# A nanobody against a PemK/MazF family toxin

We start with a 118-residue nanobody that sits against a largely helical patch of its target, a PemK/MazF family toxin from a type II toxin-antitoxin system of Bacilli. Every structure and binding outcome here is a computed prediction, not a laboratory measurement.

The target sequence: MSSNSQFIGELRTSRFKYFDVKTNKLAFKSRPVLIVGCEKEVGPCDFTVLPVSTISNPANIIPDFDIFISMQEFPTLNLSRDSYCRTSKVSTVHSKDVGTKKIATLKDIYPELYHEIQTKFNLFSNSLF

The starting nanobody: EVQLQASGGGLVQPGGSLRLSCAASGISISRATMSWYRQAPGKQREVVATIASTGVTYYQDSVEGRFTISRDMAKNTVYLQMNSLKPEDTAVYFCNAYALNGKRGFYWGQGTQVTVSS

Modelled complex:
Amino acid sequence: MSSNSQFIGELRTSRFKYFDVKTNKLAFKSRPVLIVGCEKEVGPCDFTVLPVSTISNPANIIPDFDIFISMQEFPTLNLSRDSYCRTSKVSTVHSKDVGTKKIATLKDIYPELYHEIQTKFNLFSNSLF
Amino acid sequence: EVQLQASGGGLVQPGGSLRLSCAASGISISRATMSWYRQAPGKQREVVATIASTGVTYYQDSVEGRFTISRDMAKNTVYLQMNSLKPEDTAVYFCNAYALNGKRGFYWGQGTQVTVSS
């Protein structure tokens, strides 16, 4: 039986709920996330995640906390676009909303990038309070 | 300064084998993710094989089972053993290192030509 901590360091898609004003209904969108923590070892739980997404407007880039991930430089991450790991946009998702298909095990293939992300997240967390 | 020197290319018949070497200086390969890329004429450069600092390996689908990436830590050298070579493997092969040395660094070696032709 797998433990939830086995997901830590993986890129996966996660769906996020939002209210669609056009249809007046709950809807979902999916985006890549890096899983960095789990609430408990066994069973359904919340994961702590960092979004991995494009940033179309350069003015929205937060240089202190956004980490650029180029497809050319990191091809084995299997990202479809140049993206940012946004360490200041940390959130939680329920394990049921995380896709069953792994995009990559970022922690294992690029441990230096994982360290870079952890360092930026630590800077962000220290800037709170 | 970081230098990567790739060697071992050549002309070989289909079904043949070659071993590429990438000798690194200025960084330790034990702290780097090392990759082999290739670029055929008129095509974009593509990753062929990767070995993480942890030793985890990844291969492009078209070469898996035929190519093997490996390291010799004592020589600070990465290898690509290429077996069962096909004409479509013809390309310039480059080695690449990704490492942190206070900041993010990507380093490229000069290419070595591999030609698979009858």

Residues are numbered sequentially along each chain, not by an antibody scheme. The nanobody's CDR1 and CDR2 loops meet the target stretch from D108 to E112, while its framework residues Y37 and V47 rest on target P75. CDR3 spans from target E73 and F74 across to E112, L113 and E116, with binder R104 forming salt bridges to E73 and E116. We make each variant from the best design so far, which we call the parent.

1. We begin with F106→L in CDR3, where the phenylalanine lies against target E73 and F74. In this variant, predicted recognition of the target is far poorer. The nanobody no longer settles into a reliable pose, so we have no new contacts to inspect. Perhaps, in this parent, the smaller leucine cannot replace the ring's broad packing surface.

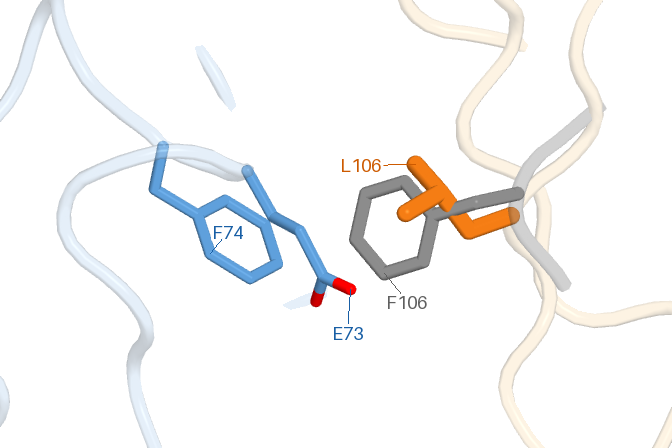
F106→L beside target E73 and F74, with the old side chain in gray, the new one in orange and target residues in blue. These views use one predicted model apiece and draw its polar contacts as dashes; the text counts only contacts that most of the models share.

2. Next comes R31→S + Y98→H. Binder R31, in CDR1, only grazes target E112. Binder Y98, in CDR3, nestles among target F74, Y110, E112 and L113, and hydrogen-bonds to E116 and the L113 backbone. Against the target, the pair makes for a far worse predicted binder, with no dependable placement. We might suspect the loss of so well connected a tyrosine, but this variant cannot separate the two mutations.

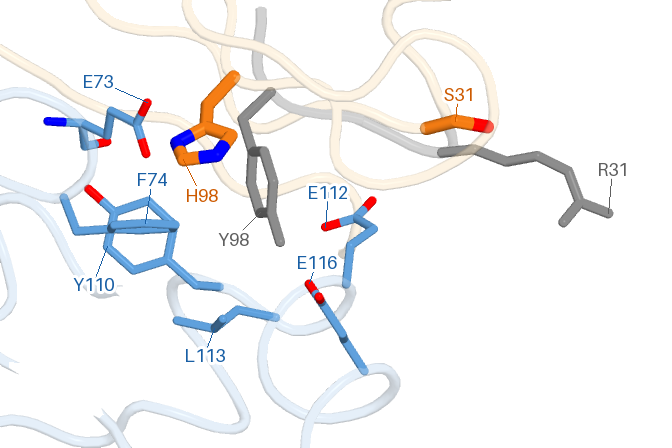
R31→S + Y98→H, with target E73, F74, Y110, E112, L113 and E116.

3. Now we take R31→N alone, replacing the arginine that brushes target E112. For binding to the target, it is predicted to be detrimental, and the pose becomes uncertain. So faint a contact hardly explains the loss, although arginine's positive charge may help at a distance on this acidic surface.

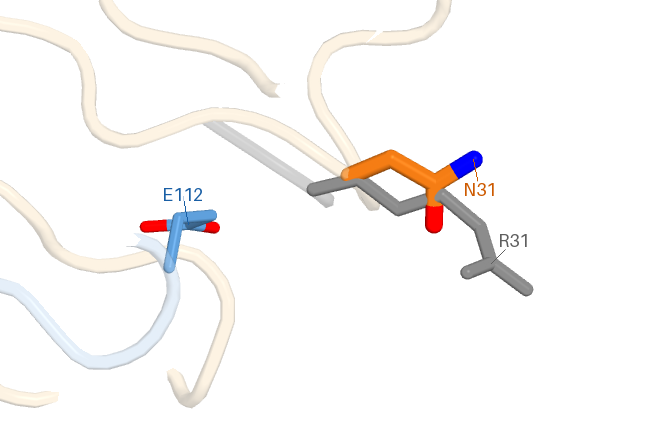
R31→N near target E112.

4. In CDR2, S53→K replaces a serine that hydrogen-bonds to target E112. Put simply, this binder is expected to stick to the target far less tightly. No convincing complex emerges. Lysine beside glutamate sounds attractive, but the position probably suits a short hydrogen-bonding group and has little room for a long chain.

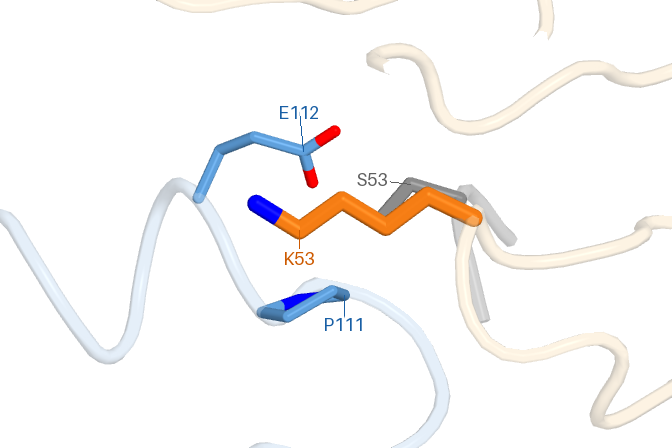
S53→K beside target P111 and E112.

5. T33→Y changes a CDR1 threonine that touches target Y110 and hydrogen-bonds to E112 and the I109 backbone. The computed call is binding greatly weakened relative to the parent. The variant cannot be placed with confidence. A likely reason is that tyrosine crowds a close-fitting spot and carries its hydroxyl too far out to make the same bonds.

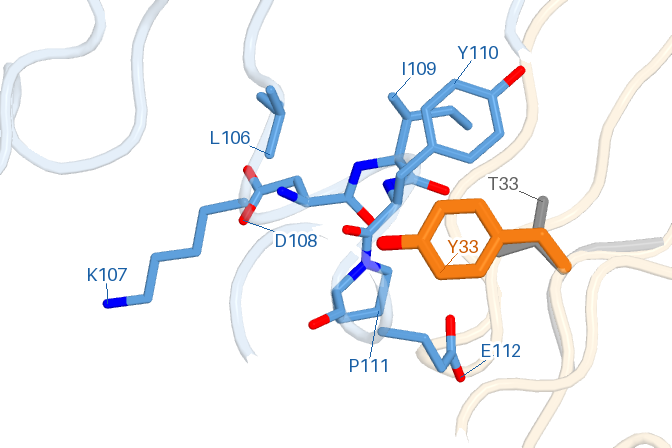
T33→Y laid onto the parent's pose, with target residues L106 through E112.

6. With Y98→N, we change only the CDR3 tyrosine that engages target F74, Y110, E112, L113 and E116. According to the structural model, this sharply decreases binding and leaves no trustworthy pose. Asparagine can form hydrogen bonds, but presumably lacks the reach and surface to join the target's loop and helix. That reading also fits the earlier histidine variant.

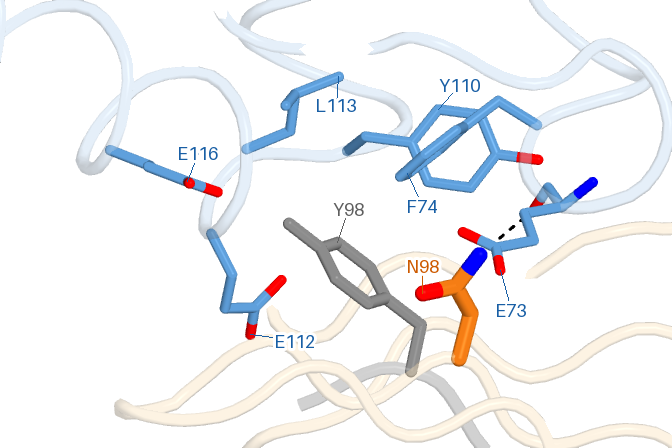
Y98→N among target E73, F74, Y110, E112, L113 and E116.

7. Still working from the starting design, we try L100→Y, at a CDR3 leucine resting on target E112 and E116. In this variant, predicted recognition of the target is better, and it becomes the parent. The tyrosine keeps both contacts and adds target H115. Elsewhere, binder A52 picks up target P111, while binder Y98 loses its packing against target Y110. The longer, flatter side chain plausibly helps by covering more of the helix.

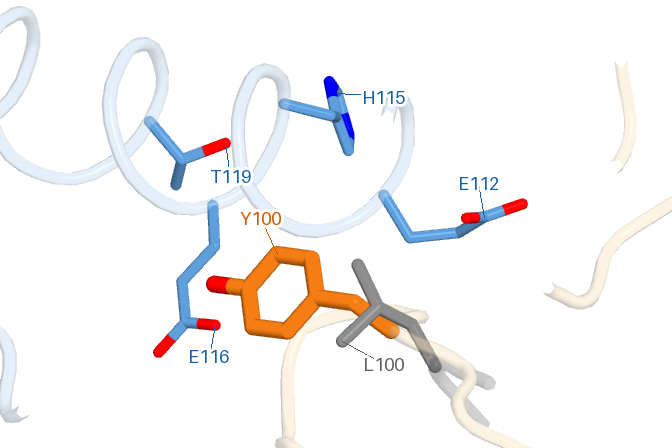
L100→Y with target E112, H115, E116 and T119.

8. Next door in CDR3, A99→K replaces an alanine that scarcely reaches target E112. Against the target, this makes for a worse predicted binder, so the alanine stays. The lysine also makes only glancing contact with E112 and gains no salt bridge. The contacts do not explain the drop, though the larger residue might disturb the loop's shape.

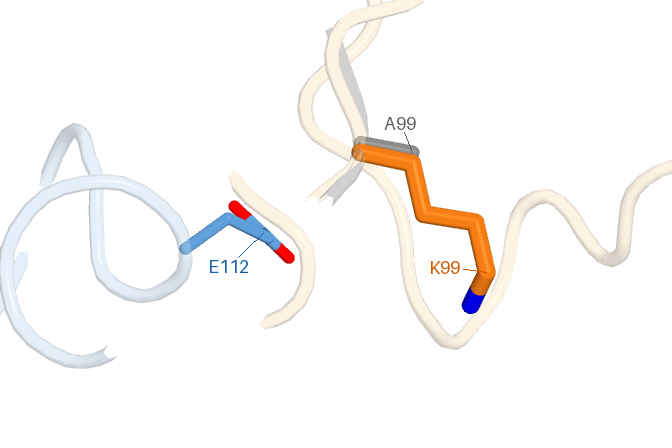
A99→K near target E112.

9. T50→M + Y58→N changes two CDR2 residues. In the parent, the threonine touches target I109, and the tyrosine touches target T76 and I109. For modelled binding, the pair is about neutral, and we keep the parent. The methionine reaches target Y110 as well as I109, while the asparagine retains only T76. A gain may offset a loss, or neither change may matter much.

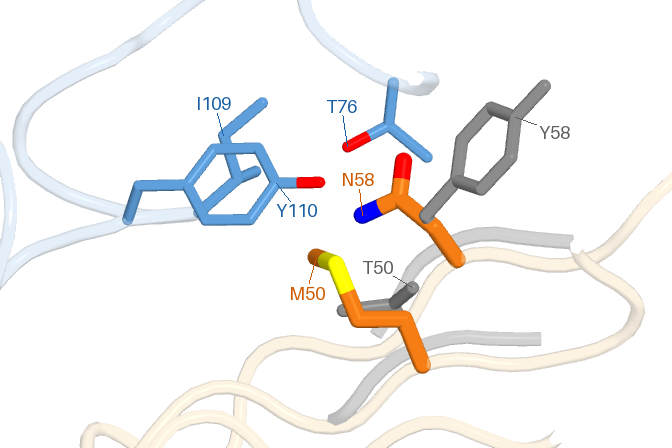
T50→M + Y58→N with target T76, I109 and Y110.

10. K103→N removes a charge from a CDR3 position that has no consistent contact with the target. Put simply, this binder is predicted to stick about as before, and the mutation is not carried forward. The asparagine finds no lasting partner either, which suggests that this side chain lies outside the working interface.

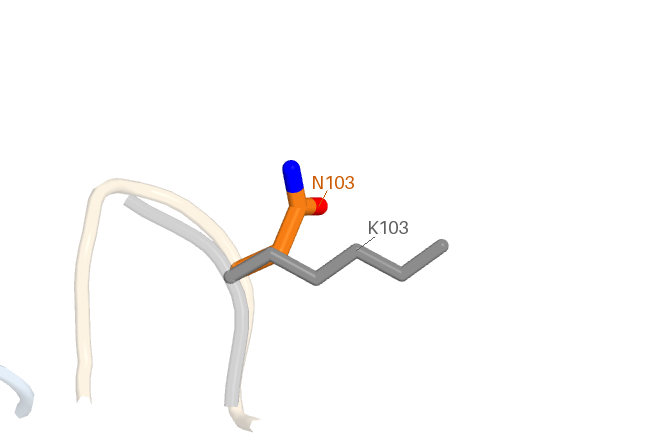
K103→N, with no target residue close enough to be drawn.

11. Y100→S puts a small polar residue where the parent's tyrosine lies along target E112, H115 and E116. Here the prediction calls binding much weaker than the parent's. No well-defined pose remains. Serine keeps a hydroxyl but gives up the ring, so we can infer that a hydroxyl alone, on so short a side chain, is not enough.

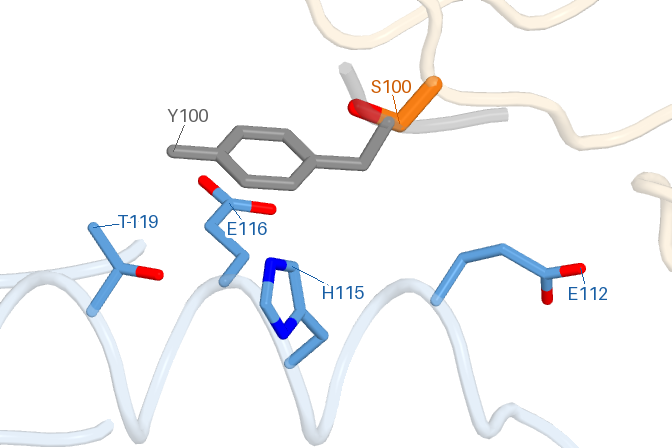
Y100→S with target E112, H115, E116 and T119.

12. Y100→I swaps the same tyrosine, with the same target neighbours, for a branched hydrophobic residue. According to the structural model, binding decreases greatly, again without a reliable pose. Hydrophobic character alone seems insufficient. The starting leucine does support a pose here, so shape probably matters too: isoleucine branches next to the backbone and may fit this loop poorly.

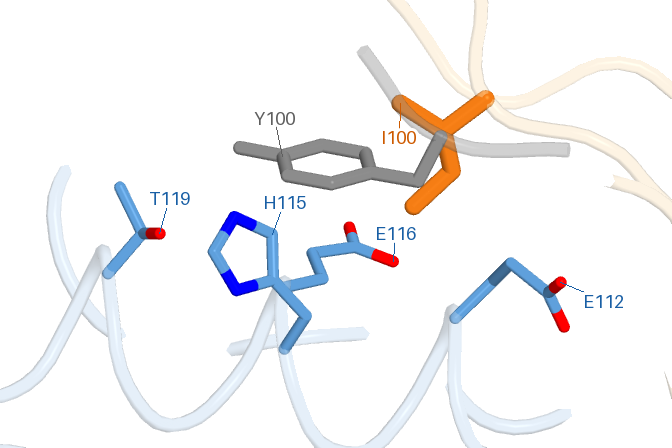
Y100→I with target E112, H115, E116 and T119.

13. Now consider T57→L + F106→L. Binder T57, in CDR2, only skims target I109, while binder F106 lies against target E73 and F74. In this variant, predicted recognition is better, and both mutations join Y100 in the parent. Binder L57 still only skims I109, and L106 keeps E73 but loses F74. Framework Y37 gains a hydrogen bond to the backbone of target E73, perhaps through a small shift in seating. Recall that F106→L alone fares very badly in the starting design. The difference could come from L57, Y100 or both, so neither new mutation gets the credit on its own.

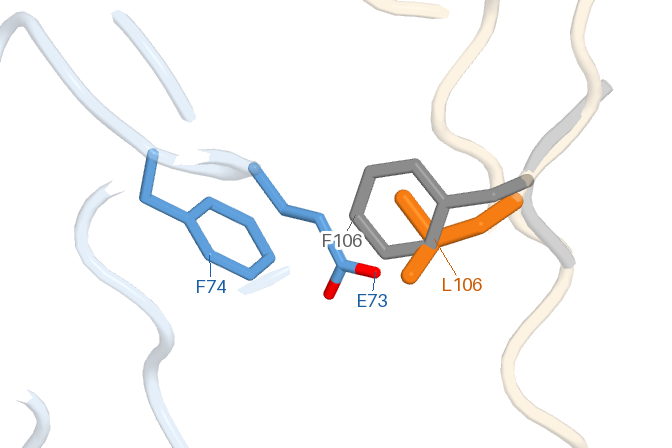
F106→L beside target E73 and F74.

14. S53→Y + Y58→T alters the CDR2 serine that hydrogen-bonds to target E112 and the tyrosine that leans on target T76. Against the target, the pair makes for a far worse binder in the prediction, and its position is unresolved. Crowding at binder position 53 would agree with the lysine result, but we cannot exclude a cost from the threonine at 58.

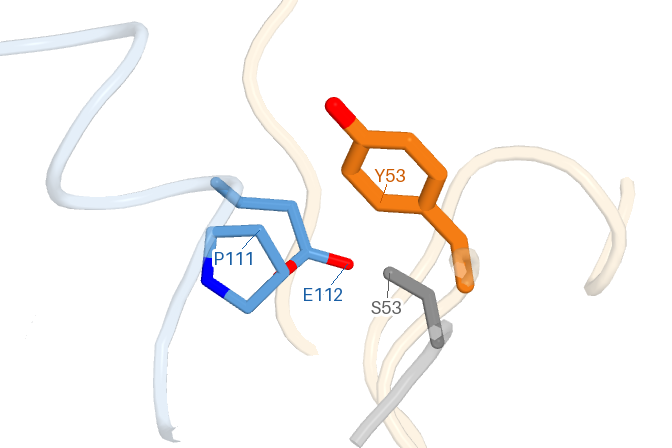
S53→Y beside target P111 and E112.

15. T50→I changes the CDR2 threonine that sits against target I109. For binding to the target, it is predicted to be beneficial, and we carry it forward. The isoleucine touches the same residue, so the likely gain is a better match between two nonpolar surfaces. Methionine here is also nonpolar, but its neutral result comes paired with Y58→N, which may mask a benefit.

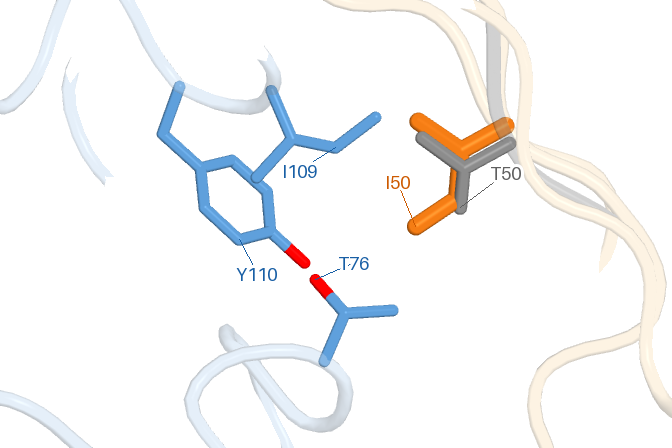
T50→I with target T76, I109 and Y110.

The best design overall carries T50→I + T57→L + L100→Y + F106→L. It is predicted to bind far better than the starting nanobody, and its interface is modelled with confidence.

The final sequence: EVQLQASGGGLVQPGGSLRLSCAASGISISRATMSWYRQAPGKQREVVAIIASTGVLYYQDSVEGRFTISRDMAKNTVYLQMNSLKPEDTAVYFCNAYAYNGKRGLYWGQGTQVTVSS

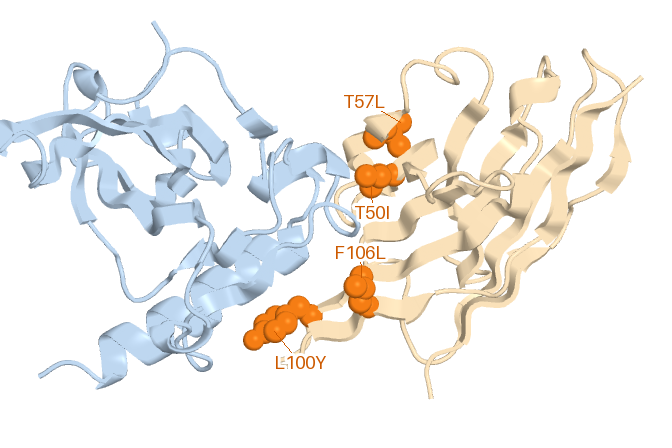
The whole final complex, with the target in pale blue, the binder in pale orange and the side chains that differ from the start as orange spheres.

So what does this target want from a binder? The predictions favor aromatic side chains in CDR3. Binder Y98 links target F74 to E112, L113 and E116, and binder Y100 lies along target E112, H115, E116 and T119. They also favor small hydroxyl-bearing residues at binder positions 33 and 53, both hydrogen-bonded to target E112, and a nonpolar isoleucine at 50 against target I109. Binder R104 keeps its salt bridge to target E116, and framework Y37 and V47 meet target Q72 and P75, although no variant tests these three binder residues.

The predictions disfavor bulk at binder positions 33 and 53, a smaller polar residue at 98, serine or isoleucine at 100, and asparagine in place of R31. Acidic as this patch is, adding lysine at binder position 53 or 99 lowers predicted binding. Finally, leucine at binder position 106 is favored only in the company of L57 and Y100, so we should keep those three together and judge each mutation in the parent that carries it.